# Side-chain changes in a minibinder for a helix-turn-helix protein

The target, a helix-turn-helix protein from Rhodobacterales: MSDTAIPRLQFSIAEAAVALDLPQSTLESECRHGRGPTFFTVGRRKYTTVELIREWQAKKIAEAQSESAA

The starting binder, 92 residues long: MSVEEIFKKYGISIKEFKEVEAVAEKLAKEMSPSKDDKKLAAKYKKKAKKIKAKLKAAAKAEAGSKKTSALIWLLINIIHFAIYVLTAVLAS

In silico complex, binder last:
């Protein structure tokens, strides 16, 4: 069961926004434009994972460094 | 500024930052964290909070550079996420 002393492995978009310290509308906009972490569908709900978020964060840092290296 | 230059200027260990990330990811996969896992989470949560504080100070100091401050805020988001995960491990 997901609440039996186990760390959360999956995040809804609202939970991911809290975990990332981002406004939910900002994260939603990034996802709509293809700039957000990958989400997958389970039933009617979308989730992401710690690994998918870390992959996205690494990509964002690499892109920012490429663009700001002047 | 690059990430490396930011870490050097503000006294942040690149190794320690990467360790926080790795530990958070490792512990996030544990179905039933052990007592030792929780000790590790507490240790790295303390380290992560210190790093976050330094990054927040750096963000204020670099507010005049849009590019540098944006990069620092990305780093803050990364460390905040690690703290969130480690906190969840401790609460489990």
């Amino acid at each position: 069961m997901s609440d039996t002393a186990i760390p959360r492995l999956q995040f809804s978009i609202a939970e991911a926004a809290v975990a990332l310290d981002l406004p939910q509308s900002t994260l939603e906009s990034e996802c709509r434009h293809g700039r957000g972490p990958t989400f997958f569908t389970v039933g009617r709900r979308k989730y992401t994972t710690v690994e998918l978020i870390r992959e996205w964060q690494a990509k964002k840092i690499a892109e920012a460094q490429s663009e700001s290296a002047a | 500024m690059s990430v490396e230059e930011i870490f050097k200027k503000y006294g942040i260990s690149i190794k320690e930052f990467k360790e926080v990330e790795a530990v958070a990811e490792k512990l996030a996969k544990e179905m039933s964290p052990s007592k030792d896992d929780k000790k590790l989470a507490a240790k790295y949560k303390k380290k992560a909070k210190k790093i976050k504080a330094k990054l927040k100070a750096a963000a204020k100091a670099e507010a005049g550079s849009k590019k540098t401050s944006a990069l620092i805020w990305l780093l803050i988001n990364i460390i905040h996420f690690a703290i969130y995960v480690l906190t969840a491990v401790l609460a489990s």

The target site combines nonpolar residues (L9, F11, V18, A19, L20, V50, I53, I61) with polar and charged ones (R8, D21, E51, R54, Q57, K60, Q65). The binder faces it mainly with helices 2 and 4. All structures and binding outcomes here are computed, not measured in the lab.

Each variant alters the best binder so far, called the reference, and is compared with it.

## E25K

Problem: What is the predicted binding outcome of E25K, in helix 2?

Solution: A reduction. E25 lies near the like-charged target E51 but forms a salt bridge with target R54. Lysine still touches E51 but bridges to neither, suggesting that the lost attraction matters more than the relieved repulsion. The starting design remains the reference.

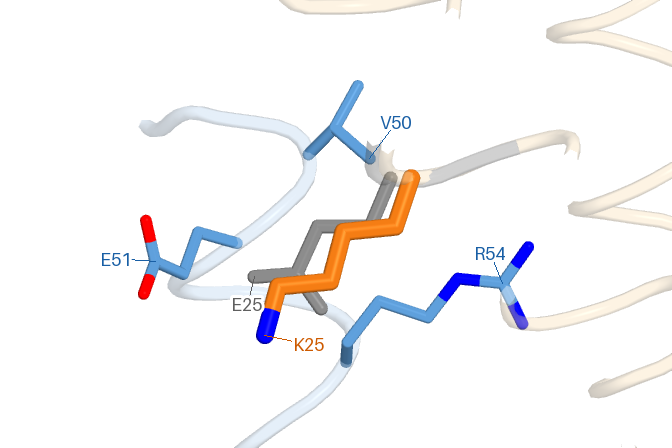
E25K near target E51 and R54, with the old side chain gray, the new one orange and target residues blue. These views use one predicted model apiece and draw its polar contacts as dashes; only those that persist from model to model count as bonds in the text.

## N77L and F81N

Problem: Is predicted binding impaired by N77L with F81N, both in helix 4?

Solution: Yes, severely, and no reliable pose emerges. N77 only grazes the target, whereas F81 sits among target F11, A19, L20, V50 and I53. A small polar asparagine probably suits that greasy pocket poorly, though the pair cannot separate the two effects.

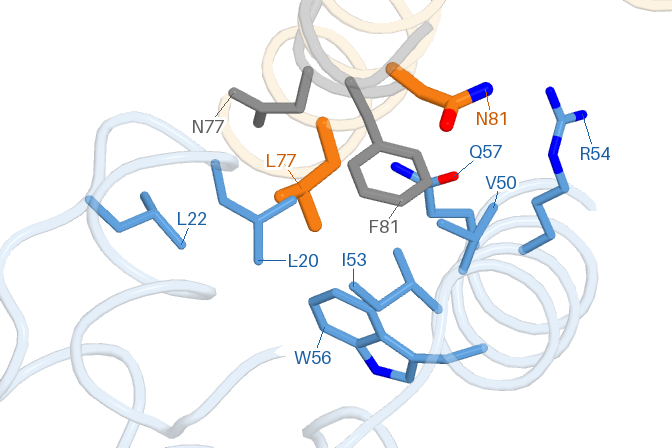
F81N and N77L near target L20, V50, I53 and Q57.

## L71V and F81Y

Problem: Were helix 4 to carry L71V and F81Y, how would the binder fare?

Solution: Likely far worse than the reference, with no dependable pose. Valine shortens a side chain that brushes target I61, A64 and S68, while tyrosine adds a hydroxyl to the ring that occupies the nonpolar pocket. Either could contribute.

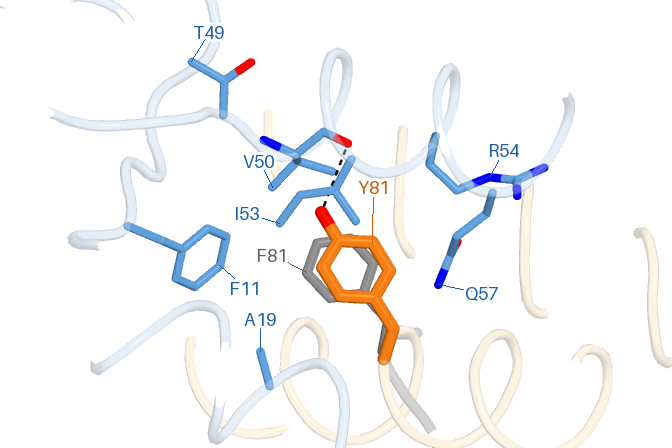
F81Y among target F11, A19, V50 and I53.

## L74I and N77T

Problem: What do the predictions show for L74I with N77T, in helix 4?

Solution: Reduced binding. Isoleucine keeps leucine's contacts with target K60 and I61, and threonine gains hydrogen bonds to target Q57, which N77 only grazes. These contacts do not explain the loss, although both new residues branch close to the backbone, which helices tend to disfavor.

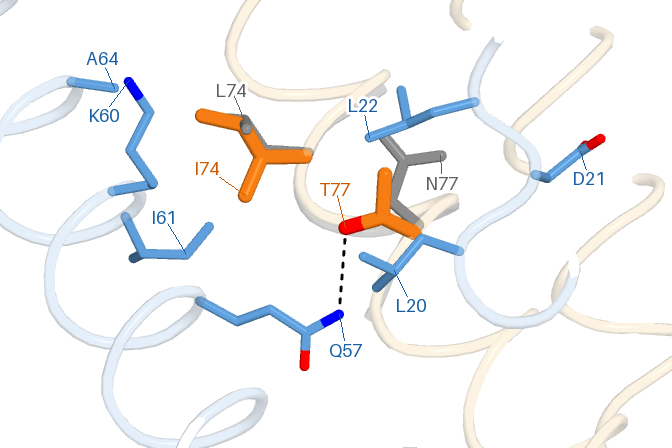
L74I and N77T beside target Q57, K60 and I61.

## V89Y

Problem: Does V89Y, late in helix 4, impair modelled binding?

Solution: No, it is preserved. Neither valine nor tyrosine makes lasting contact with the target, so the extra bulk apparently goes unused. The reference keeps V89.

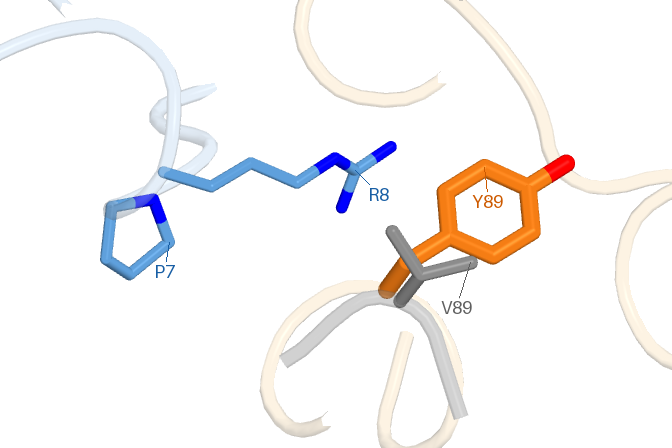
V89Y with target P7 and R8.

## V85I

Problem: With V85I in helix 4, how would the binder compare?

Solution: Likely on par with the reference. The extra carbon turns a glancing touch on target V50 into real packing, but without enough benefit for the change to be kept.

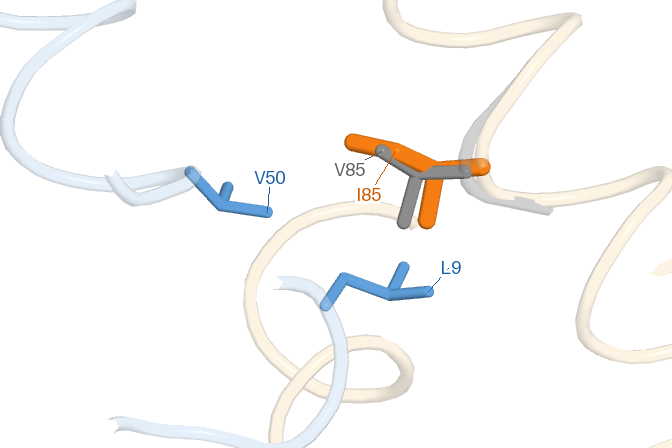
V85I beside target L9 and V50.

## F81Y

Problem: What is the computed effect on binding of F81Y alone?

Solution: A reduction. Tyrosine retains phenylalanine's pocket contacts and adds a hydrogen bond to the backbone of target V50. That bond may not repay the cost of taking a hydroxyl out of water. The loss is smaller than with L71V present, suggesting that L71V contributes to that pair's collapse.

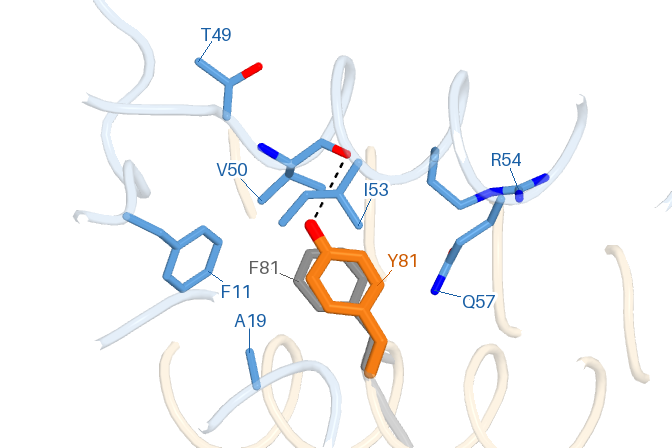
F81Y with target F11, A19, V50 and I53.

## P33R and L71E

Problem: Is binding expected to suffer from P33R, in a loop, with L71E, in helix 4?

Solution: Yes, it is impaired. Position 33 has no steady target contact with either residue. Glutamate at 71 still skims target A64 and S68 but loses leucine's light touch on I61, while the binder's K67 gains a hydrogen bond to the backbone of target E67. These small shifts give no clear cause.

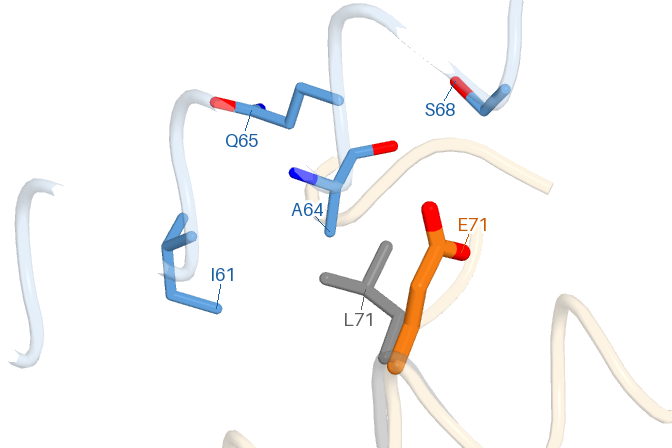
L71E near target I61, A64 and S68.

## Y84P

Problem: How would a binder carrying Y84P, in helix 4, fare?

Solution: Likely far worse than the reference, and its pose is uncertain. Y84 rests against target F11 and A19. Proline removes that ring and lacks the backbone NH a helix needs, so it probably disrupts both the packing and the helix.

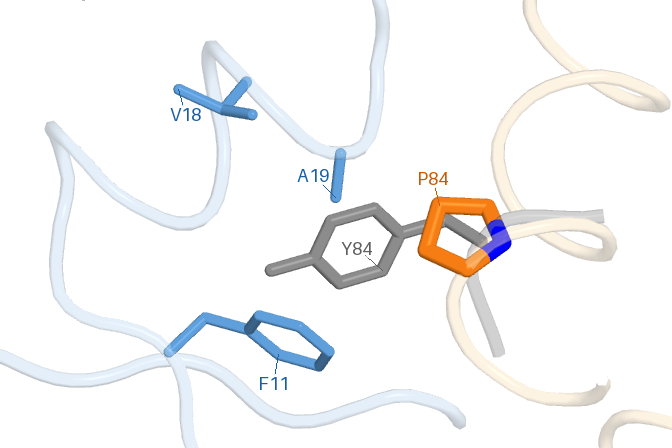
Y84P laid onto the earlier design's pose, beside target F11, V18 and A19.

## L74Q and F81G

Problem: What binding outcome is predicted for L74Q with F81G, in helix 4?

Solution: A large reduction, with no trustworthy pose. Glutamine puts a polar group where leucine meets target K60 and I61, and glycine leaves nothing to fill the F81 pocket. An empty pocket and a looser helix are plausible causes, but neither change is isolated.

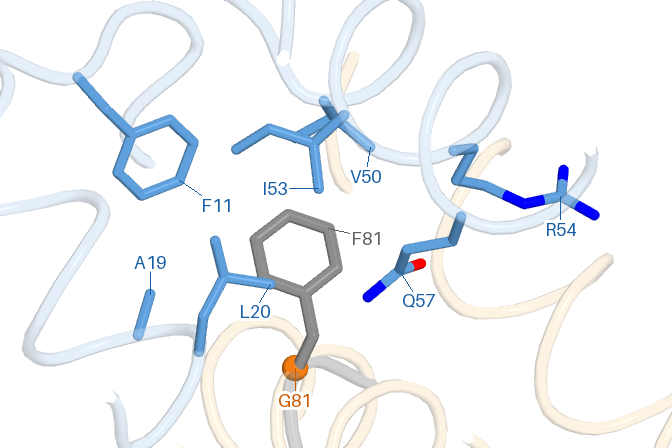
F81G laid onto the earlier design's pose, among target F11, L20, V50 and I53.

## S92H

Problem: Does S92H, at the binder's C-terminus, weaken predicted binding?

Solution: No, it is preserved. Serine has no stable target contact, while histidine reaches target I6. A contact between two chain ends may be too mobile to matter.

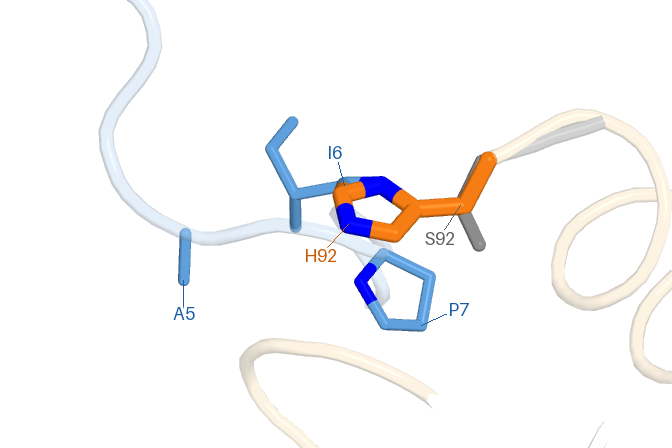
S92H near target A5, I6 and P7.

## S92M

Problem: Were the binder to end in S92M, how would it do?

Solution: Likely on par with the reference. Unlike serine, the flexible, nonpolar methionine settles against target L9, yet this brings no evident gain.

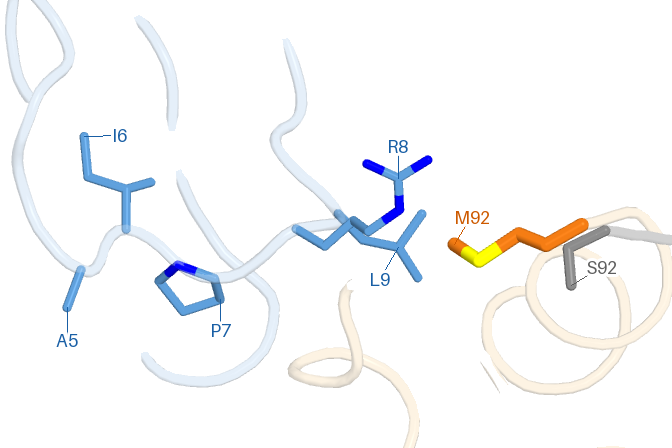
S92M near target I6, R8 and L9.

## S92Y

Problem: What is the modelled binding outcome of S92Y?

Solution: No meaningful shift. Tyrosine, like histidine, adds contact with target I6. The terminus seems indifferent to these side chains, and the reference keeps S92.

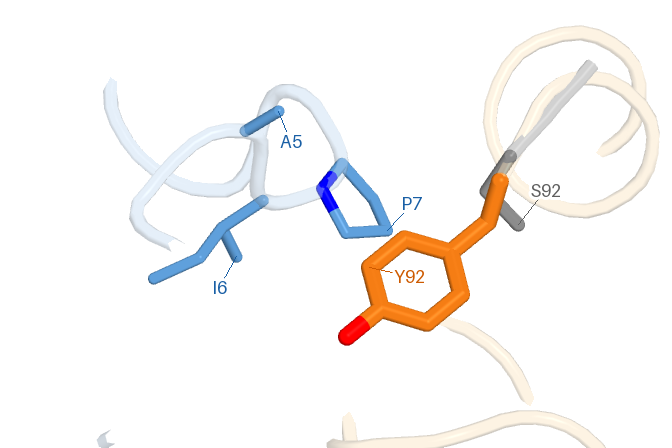
S92Y beside target A5, I6 and P7.

## I78Q

Problem: Is predicted binding impaired by I78Q, in helix 4?

Solution: Not at all; it is enhanced. Glutamine lies against target Q57 and I61 just as isoleucine does, so its own contacts do not explain the gain, though an amide may suit this partly polar patch. Elsewhere, binder A28, E30 and V85 engage target L9, R8 and V50 respectively, while L75 leaves target I61 and H80 leaves target L20. The binder may be seating itself differently. This variant becomes the reference.

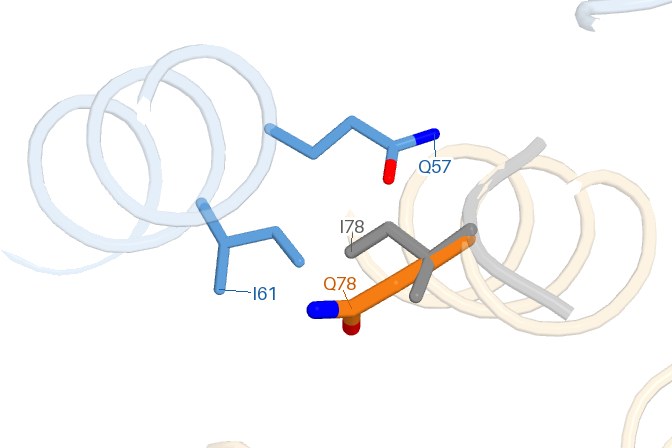
I78Q against target Q57 and I61.

## H80D and V85L

Problem: How would the binder fare with H80D and V85L added to helix 4?

Solution: Likely worse than the reference. H80 touches target D21, but aspartate loses that contact, perhaps through charge repulsion. Leucine at 85 keeps target V50 but gives up L9, and binder A28 loses both. Either change could be responsible, and neither is kept.

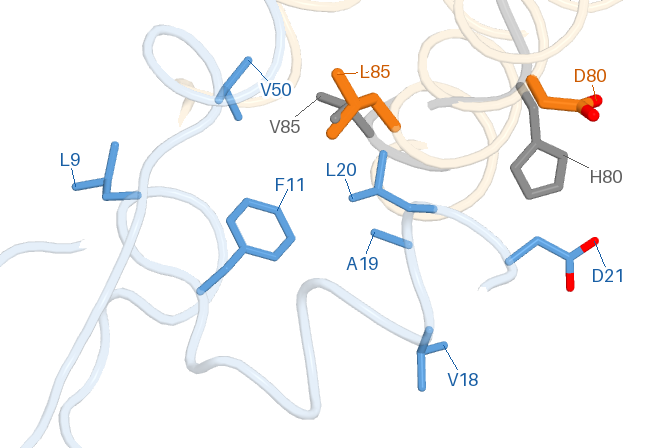
V85L and H80D near target L9, D21 and V50.

## A22D and A88L

Problem: What is the predicted binding outcome of A22D, in helix 2, with A88L, in helix 4?

Solution: An improvement. Where alanine only just reaches target R54, aspartate forms a salt bridge. Leucine at 88 extends alanine's contact with target L9 to include F11, and binder Y84 picks up target V18. Some contacts lapse, including binder V85's with target L9. Charge pairing and fuller nonpolar packing may both help, so the credit is undivided. Both changes join I78Q in the new reference.

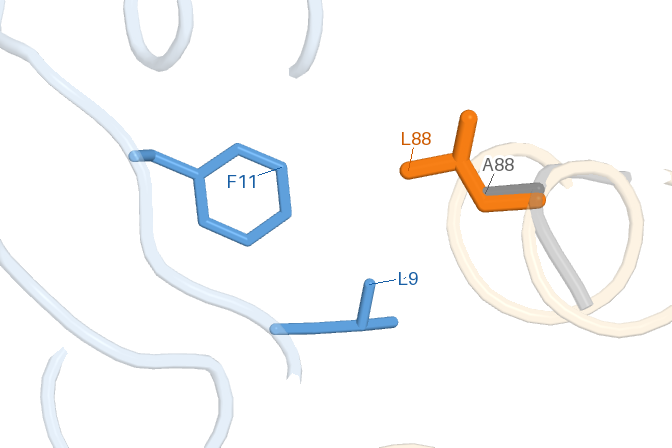
A88L beside target L9 and F11.

## Q78E and L88I

Problem: Do Q78E and L88I, both in helix 4, impair computed binding?

Solution: Yes, they do. Glutamate keeps target Q57 but loses I61, and isoleucine keeps target L9 but loses F11. A charge may be unwelcome beside I61, or isoleucine's shape may limit its reach. The reference retains Q78 and L88.

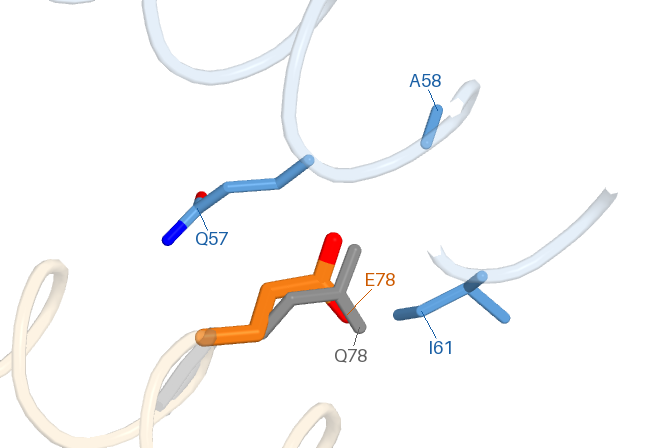
Q78E near target Q57, A58 and I61.

## F81L

Problem: Were the binder to carry F81L, how would it compare?

Solution: Likely on par with the reference. Of phenylalanine's packing partners, leucine keeps only target I53, though its backbone forms a hydrogen bond with that of target A19. Binder N77 also switches its hydrogen bonding from target Q57 to L20. A smaller nonpolar residue thus seems tolerable, perhaps because the interface adjusts around it. F81 stays.

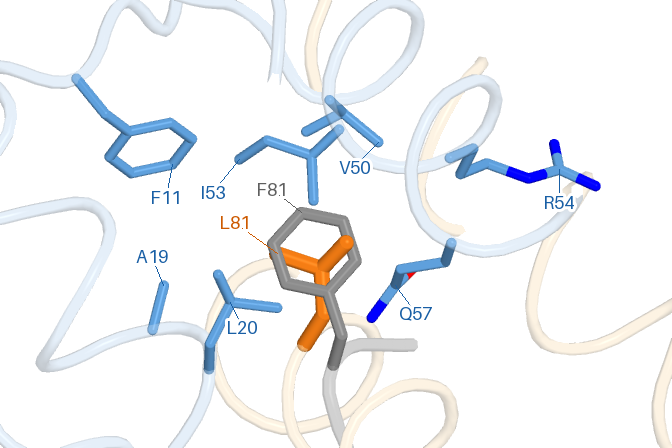
F81L among target A19, L20, V50 and I53.

## E21L

Problem: What binding outcome is expected from E21L, in helix 2?

Solution: No meaningful shift. Leucine still lies against target R54 but cannot form glutamate's salt bridge. Binder D22 and E25 also pair with R54, which may make this bridge dispensable. The change is not kept.

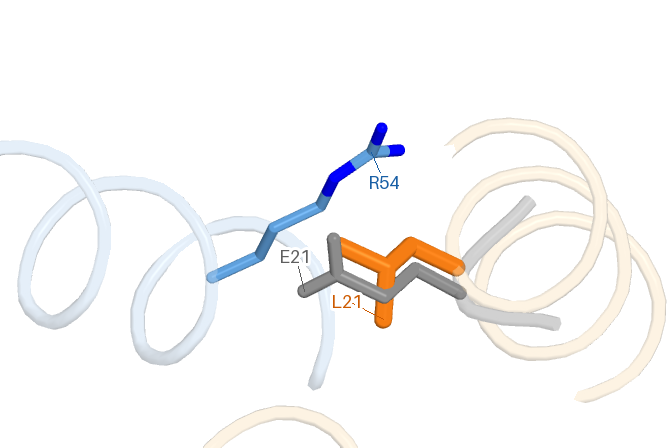
E21L beside target R54.

## The best design

The best design carries A22D, I78Q and A88L. It is predicted to bind far better than the starting binder, with a confidently modelled interface.

Its sequence: MSVEEIFKKYGISIKEFKEVEDVAEKLAKEMSPSKDDKKLAAKYKKKAKKIKAKLKAAAKAEAGSKKTSALIWLLINQIHFAIYVLTLVLAS

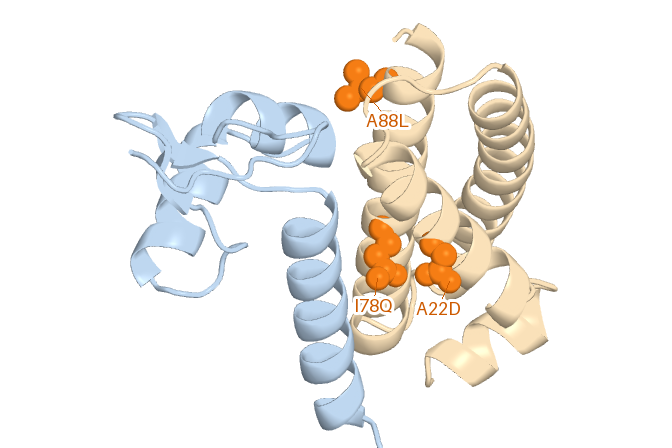
The final complex, with the target pale blue, the binder pale orange and side chains that differ from the start as orange spheres.

## What this target wants

The predictions favor a nonpolar face on an unbroken helix 4. Binder position 81 suits phenylalanine or leucine in the pocket around target I53. Y84 covers target F11, V18 and A19, V85 meets V50, and L88 spans L9 and F11. Nearer the start of that helix, the favored residues are leucine at 74, against target K60 and I61, and neutral glutamine at 78, against Q57 and I61.

On helix 2, the predictions favor acidic residues facing target R54: glutamate at 25 and aspartate at 22, the latter tested only alongside A88L. Position 21 can do without its charge.

They disfavor lysine at 25, tyrosine at 81 and proline at 84. Asparagine or glycine at 81, glutamate at 78 and aspartate at 80 are suspect, but appear only in paired changes. Extra bulk at 85, 89 or 92 brings no predicted gain on its own, even where it adds a contact.